The target, the sensor histidine kinase TmoS or a portion of it: MSAIDLPMIKLPAPAPKSRRAKHEVLWVDDDPNLTAAYARRLLRRSFHVTPASDGMQGYWLTLMNRPDVIVTDLRMPRWEGQDLLECLQENQATAGIPTIVLSGYANQAKGYGLAAKNVVAVLQKPVDFKVLEAVLRRCVS

The starting design, a 90-residue minibinder: MEGLRKALRELQEVYDEIERKLNSGEKFSEEEVQRMFRKFFEAYHRFSAEARKARAIAYTEEVRRAEAKAYEILEGSKGLYERWKRKAAQ

Structure prediction before any mutation:
Amino acid sequence: MSAIDLPMIKLPAPAPKSRRAKHEVLWVDDDPNLTAAYARRLLRRSFHVTPASDGMQGYWLTLMNRPDVIVTDLRMPRWEGQDLLECLQENQATAGIPTIVLSGYANQAKGYGLAAKNVVAVLQKPVDFKVLEAVLRRCVS
Amino acid sequence: MEGLRKALRELQEVYDEIERKLNSGEKFSEEEVQRMFRKFFEAYHRFSAEARKARAIAYTEEVRRAEAKAYEILEGSKGLYERWKRKAAQ
Repeated sequence: MSAIDLPMIKLPAPAPKSRRAKHEVLWVDDDPNLTAAYARRLLRRSFHVTPASDGMQGYWLTLMNRPDVIVTDLRMPRWEGQDLLECLQENQATAGIPTIVLSGYANQAKGYGLAAKNVVAVLQKPVDFKVLEAVLRRCVS
Repeated sequence: MEGLRKALRELQEVYDEIERKLNSGEKFSEEEVQRMFRKFFEAYHRFSAEARKARAIAYTEEVRRAEAKAYEILEGSKGLYERWKRKAAQ
């Protein structure tokens, strides 16, 4: 068994939050109404959504809870010349977490594909729920 | 183990400095606060690297306690940021 995982991820797991949810999704988006709408639907599909309102909060939650998949808006503000995707790539413990980027523009994927190897999909907004669920299912192997 | 202990001390020191600054009553711009927490994340990553090395040798009780303490500090740092952000929105 490889010990490549971060030691903090191997601490005793916190008490289960919900027995219904099988997969943990971190959703980084500054629109709480949109996030809540998707979270409700996804919960019925065994995905528990934890919201984060900015990239720094998203990074804390990634480090603390290590989600199975991250969904993030492409236009999250940078901090100190970095953004969430850069920080995830710089830390070996988080670099392997699959990330789905939401974009209003199809060509933005080229930039993120070149800079962040954990980006597994770029979904055009408005996001079709069936497409979103299908991509999430592929991420949770 | 000396590298792990040093990294934990340094992480605690960065946390304590941020706590002191944010509790001082002084006003900080968002950029200044982001810089404080970038330094914190750098210290946390150094701790994590040392913990991984120590764990690969032997996952001792001392390593477990260090990891638990670092997790408390990480959780506390998130609380500091969130409290500052709420105050800044007022």

The site centres on a target helix bearing Met56, Gln57, Tyr59, Trp60, Leu61, Leu63 and Met64, a largely hydrophobic surface bordered by polar loop residues such as Asp54, Glu80 and Gln92. The binder meets it with its second and third helices. Each round changes the template, meaning the best binder so far. Every structure, and every gain, loss or draw, is a computed estimate and not a measurement.

Q: In round 1, do asparagine in place of Glu10, proline in place of Glu30 and glycine in place of Gln34 make this a weaker binder?

A: No, predicted binding is about the same, and the template stays. Positions 10 and 30 make no steady contact before or after. Gln34, on helix 2, rested against target Met56 and Trp79, whereas glycine only grazes the site, so that packing seems dispensable.

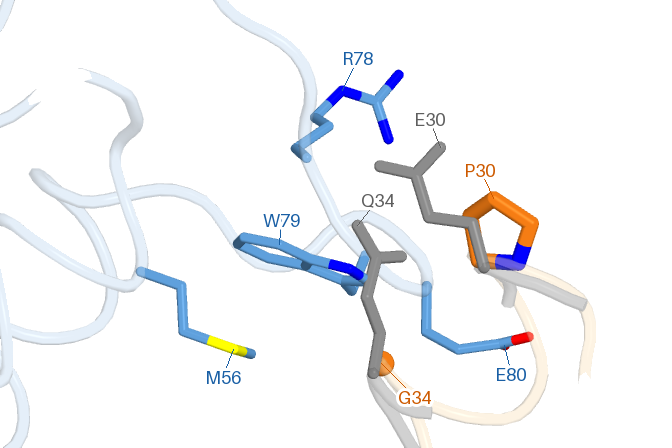
Glycine in place of Gln34 and proline in place of Glu30 near target Met56, Trp79 and Glu80, with old side chains gray, new ones orange and target residues blue. The close-ups each come from a single predicted structure, whose polar contacts are dashed; the discussion ignores those that don't recur across predictions.

Q: If round 2 put glycine in place of Gln34, tryptophan in place of Tyr71 and tyrosine in place of Lys78, would binding suffer?

A: No, predicted binding improves, and this becomes the template. On helix 3, Tyr78 keeps lysine's packing against target Trp60 and Leu61, extends it to Gln57 and Met64, and hydrogen-bonds to Gln57. A ring with a hydroxyl plausibly suits this greasy patch with its polar edge, though the changes share the credit. Trp71 still covers target Met64, Gly34 hardly touches, and the pose shifts.

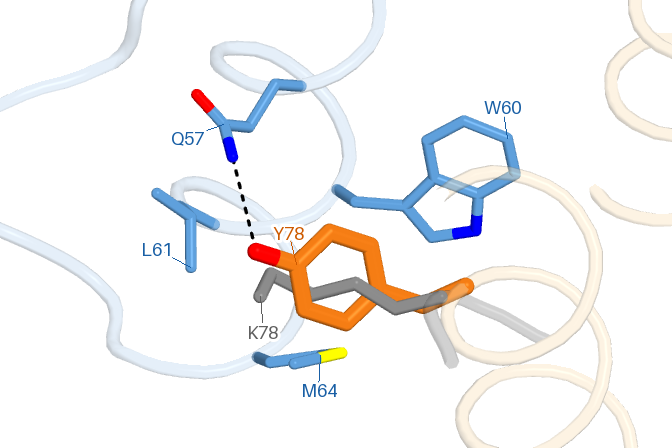
Tyrosine in place of Lys78, with target Gln57, Trp60, Leu61 and Met64.

Q: Is round 3, with histidine in place of Arg52, arginine in place of Glu72 and alanine in place of Glu82, neutral for binding?

A: No, it is predicted to be highly detrimental. Arg52 hydrogen-bonded to target Gln92, and Glu82 to target Gln57. The shorter replacements reach neither, probably removing anchors at opposite edges of the site, and the pose shifts. Position 72 makes no steady contact either way.

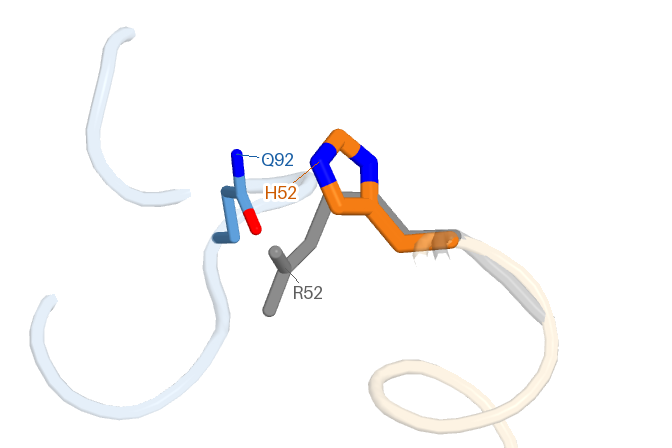
Histidine in place of Arg52 near target Gln92, with the old binder laid onto the new pose.

Q: How do round 4's glycine in place of Arg52, leucine in place of Glu72 and arginine in place of Tyr78 affect the bound state?

A: It is predicted to be destabilised. The bond to target Gln92 disappears again. Arg78 lies against target Trp60 and Leu61 but gives up Gln57 and Met64, and Leu72 adds no contact. Either loss could be responsible.

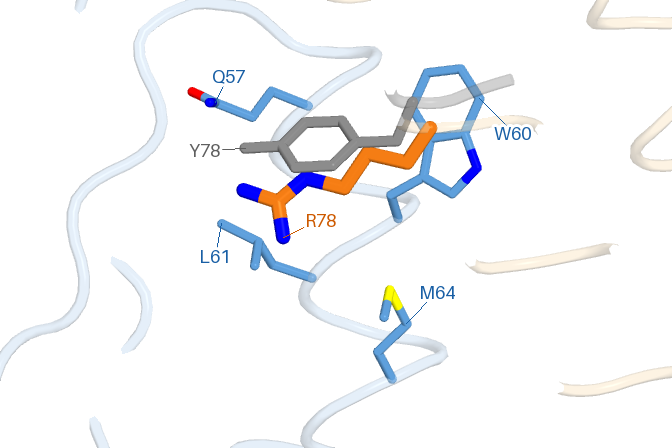
Arginine in place of Tyr78, with target Gln57, Trp60, Leu61 and Met64.

Q: Should round 5, with threonine in place of Arg38, tryptophan in place of Phe41 and tyrosine in place of Ser77, count as a gain in binding?

A: No, it is predicted to lose heavily, and the binder docks differently. Arg38's hydrogen bonds to target Gln82 and the Glu80 backbone vanish. Trp41 moves from target Tyr59, Trp60 and Trp79 to Gln57, Leu61 and Met64, while Tyr77 trades serine's bond with target Trp60 for packing on Met64. The larger rings may not fit around Trp60.

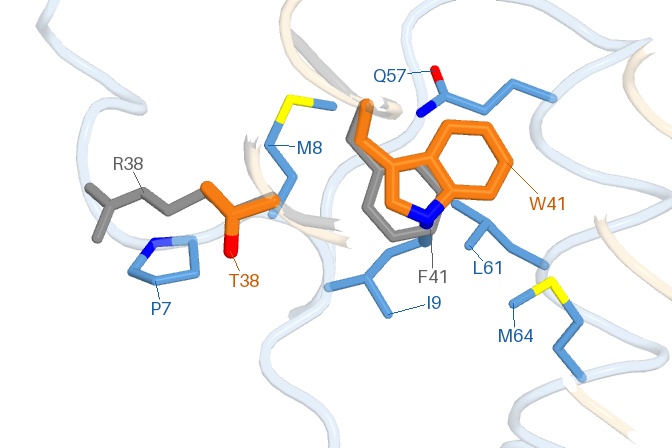
Tryptophan in place of Phe41 and threonine in place of Arg38 near target Ile9, Gln57, Leu61 and Met64, with the old binder laid onto the new pose.

Q: In round 6, do aspartate in place of Glu31, tyrosine in place of Phe37 and histidine in place of Tyr81 weaken the interaction?

A: Yes, the predicted interaction is far weaker. Positions 37 and 81 still touch target Met56 and Trp60, but His81 lacks tyrosine's hydrogen bond to target Asp54, perhaps for want of reach. The pose shifts, and Glu82 releases target Gln57. Glu31 had little contact to lose.

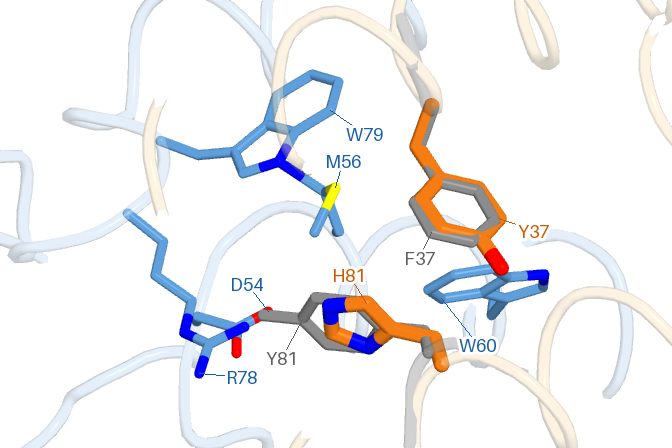
Histidine in place of Tyr81 and tyrosine in place of Phe37 near target Asp54, Met56 and Trp60, with the old binder laid onto the new pose.

Q: In round 7, do arginine in place of Phe41, arginine in place of Trp71 and glutamine in place of Ser77 make a weaker binder?

A: Yes, far weaker by prediction. Arg41 bonds to target Gln82 and Arg71 to the target's Met64 backbone, but target Trp60 loses the packing of Phe41 and Tyr78, along with Ser77's hydrogen bond. New polar contacts apparently cannot repay that disruption.

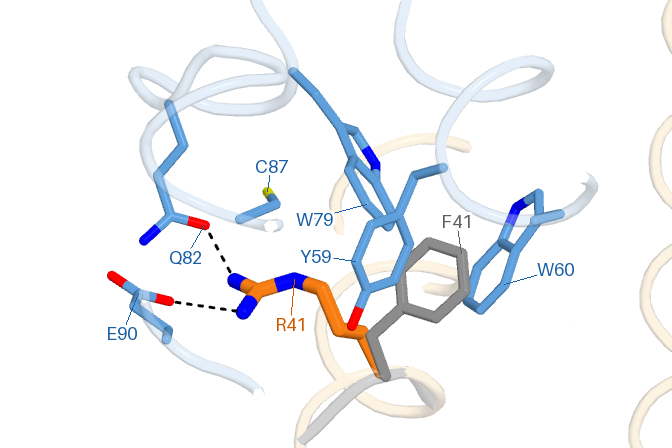
Arginine in place of Phe41 near target Tyr59, Trp60, Gln82 and Cys87, with the old binder laid onto the new pose.

Q: If round 8 put asparagine in place of Phe37, phenylalanine in place of Tyr81 and glutamine in place of Glu82, would binding suffer?

A: Yes, predicted binding suffers badly, and no reliable complex emerges. Asparagine brings a polar group where Phe37 covered target Met56 and Trp60, and Phe81 has no hydroxyl for target Asp54. Either could matter, while glutamine might in principle still bond to target Gln57.

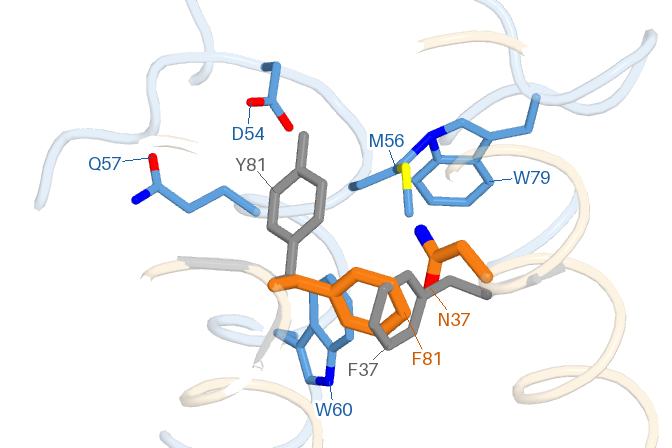
Phenylalanine in place of Tyr81 and asparagine in place of Phe37, laid onto the template's pose near target Asp54, Met56 and Trp60.

Q: Is round 9, with glutamate in place of Ile57, tyrosine in place of Glu75 and arginine in place of Tyr78, neutral for binding?

A: No, it is predicted to be detrimental. Binder position 57 stays outside the interface, and Tyr75 gains packing with target Leu11 and Met64. As in round 4, however, Arg78 misses target Gln57, which suggests that tyrosine's bond there is valuable.

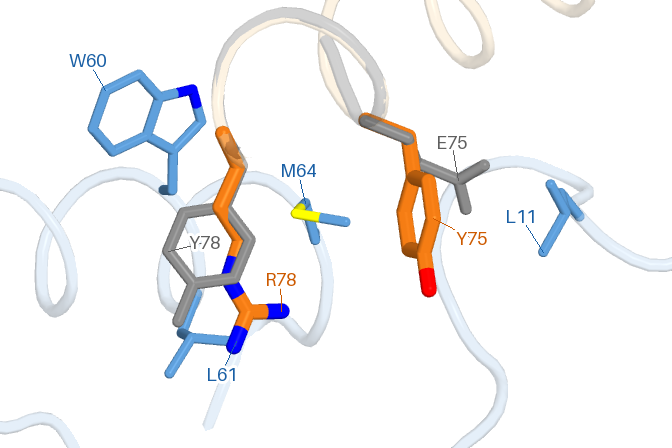
Arginine in place of Tyr78 and tyrosine in place of Glu75 near target Leu11, Trp60, Leu61 and Met64, with the old binder laid onto the new pose.

Q: How do round 10's glutamate in place of Arg64, methionine in place of Leu74 and aspartate in place of Glu82 affect the bound state?

A: The modelled bound state is destabilised. Met74 keeps target Trp60 and Leu63 but loses Met64. Asp82, a carbon shorter than glutamate, no longer bonds to target Gln57, so length seems to count as well as charge. Binder position 64 has no steady partner.

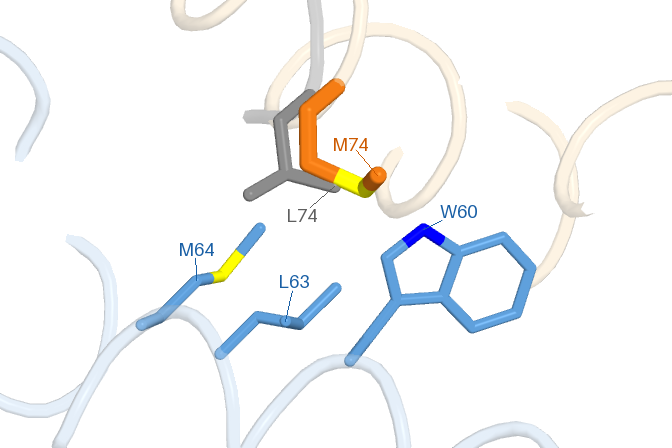
Methionine in place of Leu74, with target Trp60, Leu63 and Met64.

Q: Should round 11, with glutamate in place of Arg35, aspartate in place of Glu75 and glycine in place of Tyr78, count as a gain in binding?

A: No, the predicted loss is large, and the binder finds no convincing placement. Arg35 formed a salt bridge with target Glu80, which glutamate would repel. Glycine removes Tyr78's broad packing and may loosen helix 3. Glu75 only brushed target Met64.

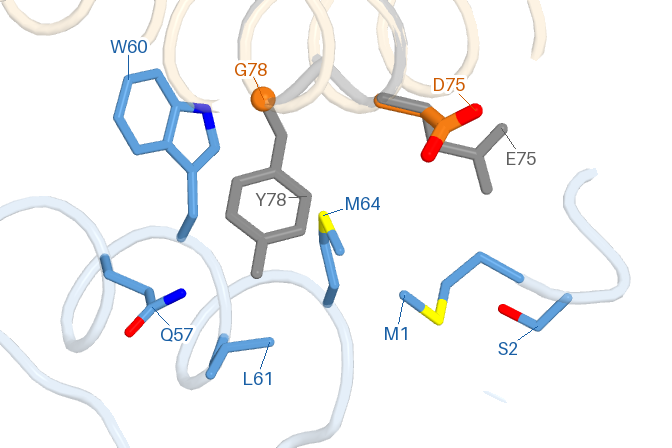
Glycine in place of Tyr78 and aspartate in place of Glu75, laid onto the template's pose near target Gln57, Trp60, Leu61 and Met64.

Q: In round 12, do phenylalanine in place of Leu74, methionine in place of Glu75 and valine in place of Ser77 weaken the interaction?

A: Yes, severely in the prediction, which yields no trustworthy pose. Leu74 nestled among target Trp60, Leu63 and Met64, where a ring may be too bulky, and valine cannot make Ser77's bond to Trp60. What Met75 contributes is unclear.

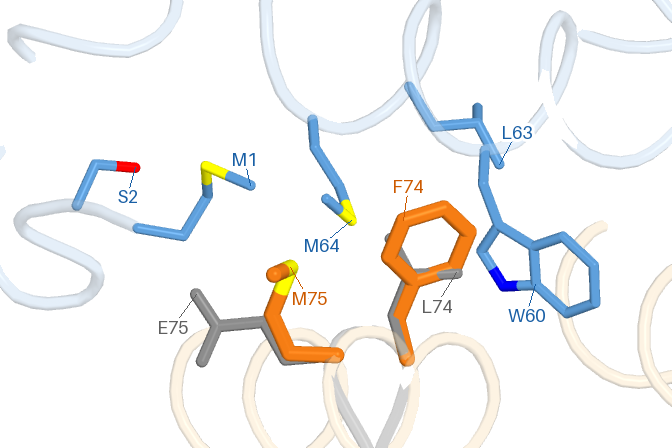
Phenylalanine in place of Leu74 and methionine in place of Glu75, laid onto the template's pose near target Trp60, Leu63 and Met64.

Q: In round 13, do phenylalanine in place of Glu31, arginine in place of Tyr44 and tyrosine in place of Lys85 make a weaker binder?

A: Yes, a much weaker one is predicted. Arg44 abandons tyrosine's hydrophobic contact with target Leu63. Tyr85 leans on target Arg78, but lysine's salt bridge to target Asp54 and hydrogen bond to Ser53 are gone. Both losses probably count, while Phe31 finds no steady partner.

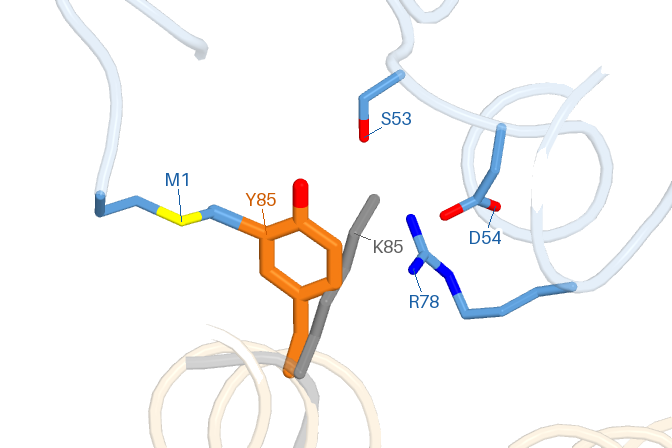
Tyrosine in place of Lys85 near target Ser53, Asp54 and Arg78, with the old binder laid onto the new pose.

Q: If round 14 put glutamate in place of Arg64, glutamine in place of Glu72 and glycine in place of Ser77, would binding suffer?

A: Yes, binding is expected to suffer. Only position 77 had a steady contact, and glycine forfeits its hydrogen bond to target Trp60 as the pose shifts. This points to serine's hydroxyl, although indirect effects of the other changes remain possible.

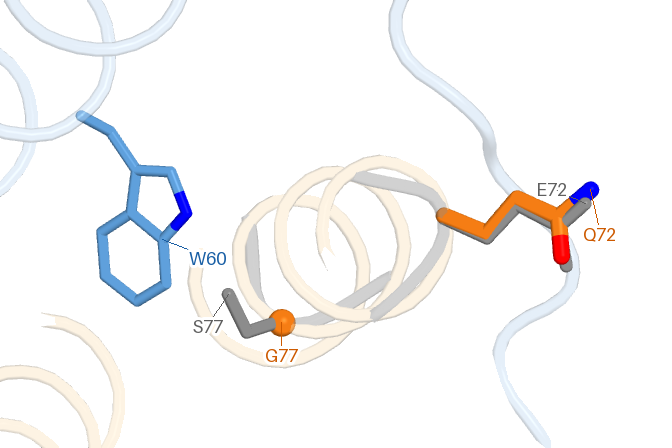
Glycine in place of Ser77 and glutamine in place of Glu72, with target Trp60 and the old binder laid onto the new pose.

Q: Is round 15, with glutamine in place of Arg38, tryptophan in place of Phe41 and glutamate in place of Leu74, neutral for binding?

A: No, it is predicted to be very damaging, with no dependable docking. Glu74 would bury a charge against target Trp60, Leu63 and Met64. Trp41 may crowd the neighbouring aromatics, and Gln38 may fall short of arginine's partners, target Glu80 and Gln82.

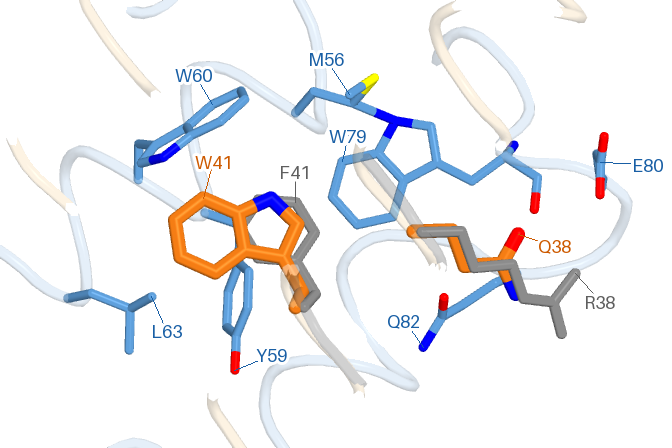
Tryptophan in place of Phe41 and glutamine in place of Arg38, laid onto the template's pose near target Tyr59, Trp60, Trp79, Glu80 and Gln82.

Q: How do round 16's serine in place of Phe37, arginine in place of Tyr44 and serine in place of Glu75 affect the bound state?

A: It is predicted to be greatly destabilised, leaving the pose uncertain. Polar side chains replace the rings that covered target Met56, Trp60 and Leu63, likely costing hydrophobic burial. Glu75 had little contact to give up.

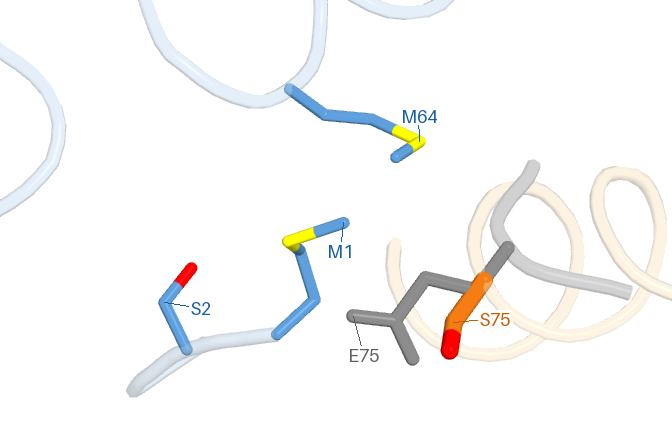
Serine in place of Glu75, laid onto the template's pose near target Met64.

Q: Should round 17, with valine in place of Phe37, lysine in place of Trp71 and valine in place of Glu75, count as a gain in binding?

A: Yes, it gains predicted binding and becomes the template. In a shifted pose, Val37 still contacts target Met56 and Trp60, suggesting this position needs nonpolar character more than a ring. Lys71 lies along target Met64 and hydrogen-bonds to its backbone, while Val75 packs against that methionine where glutamate only brushed it. No single change can be credited.

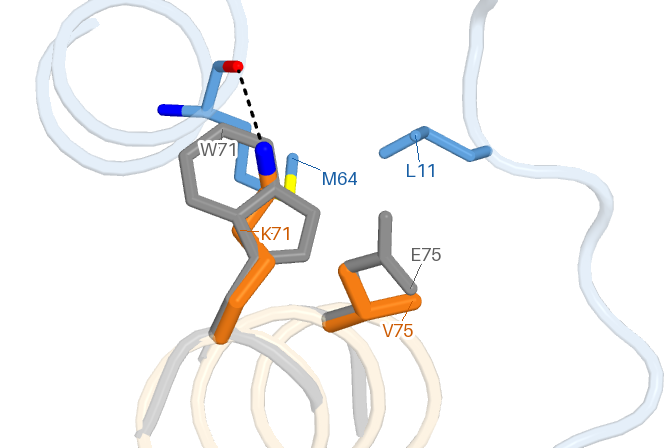
Lysine in place of Trp71 and valine in place of Glu75 near target Leu11 and Met64, with the old binder laid onto the new pose.

Q: In round 18, do asparagine in place of Gly34, isoleucine in place of Leu80 and phenylalanine in place of Tyr81 weaken the interaction?

A: Yes, the computed weakening is large. Positions 34 and 80 make little or no contact before or after. Phe81 retains target Trp60 but loses Asp54 and Met56, and the shifted binder also drops its bonds to target Ser53 and Gln92. Tyrosine's hydroxyl may help hold the whole pose.

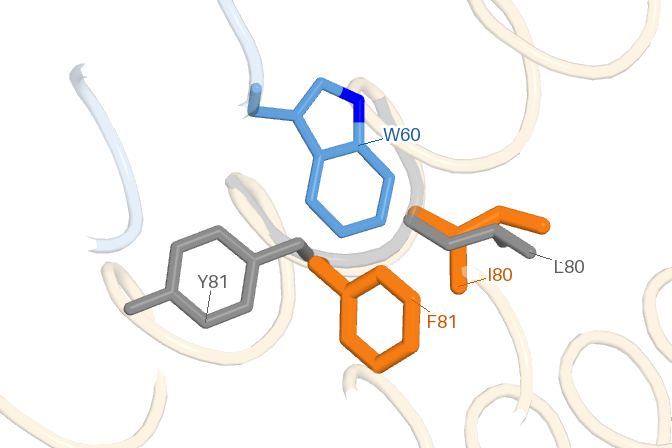
Phenylalanine in place of Tyr81 and isoleucine in place of Leu80, with target Trp60 and the old binder laid onto the new pose.

Q: In round 19, do lysine in place of Arg35, valine in place of Lys71 and tyrosine in place of Leu74 make a weaker binder?

A: Yes, far weaker by prediction, with no credible complex. Lys35 preserves the charge facing target Glu80, but Val71 cannot make lysine's bond to the target's Met64 backbone. As in round 12, a ring may overfill leucine's place at 74.

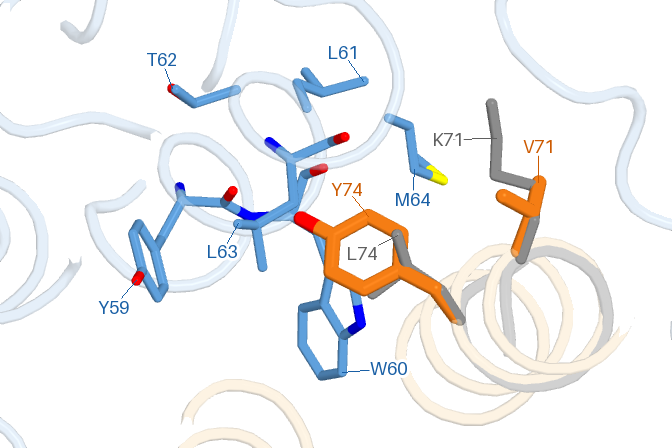
Tyrosine in place of Leu74 and valine in place of Lys71, laid onto the template's pose near target Trp60, Leu63 and Met64.

The best design comes from round 17, has a confidently modelled interface and is predicted to bind far better than the start. It carries Gly34 and Tyr78 from round 2, plus Val37, Lys71 and Val75.

Its sequence: MEGLRKALRELQEVYDEIERKLNSGEKFSEEEVGRMVRKFFEAYHRFSAEARKARAIAYTEEVRRAEAKAKEILVGSYGLYERWKRKAAQ

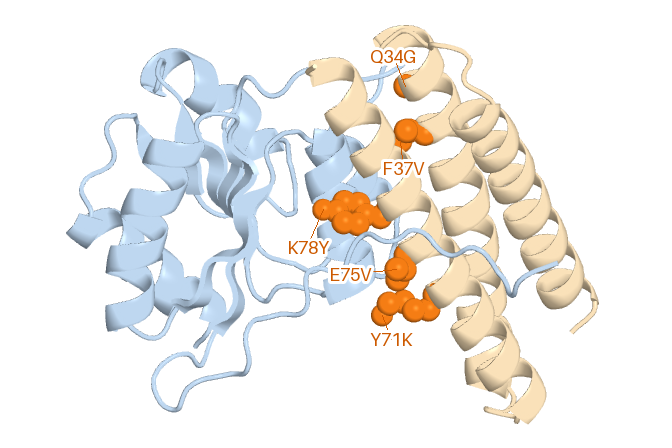
The final complex, with the target pale blue, the binder pale orange and side chains that differ from the start as orange spheres.

Because changes always came in groups, preferences at single positions are inferences. The predictions favor a closely fitted hydrophobic core over target Met56, Trp60, Leu63 and Met64, built from binder Val37, Phe41, Tyr44, Leu74 and Val75. Near target Trp60 they favor side chains that both pack and hydrogen-bond: a small serine at 77 for Trp60 itself, tyrosine at 78 for Gln57, and tyrosine at 81 for Asp54.

Around the rim they favor polar side chains with reach: binder Arg35 and Arg38 for target Glu80, His45 for target Tyr59, Arg52 for target Gln92, Lys71 for the target's Met64 backbone, Glu82 for target Gln57, and Lys85 for target Ser53 and Asp54. They disfavor polar or charged replacements at binder positions 37, 41, 44 and 74, extra bulk at 41, 74 and 77, losing the hydroxyl at 77, 78 or 81, and shortening the side chains at 38, 52 or 82.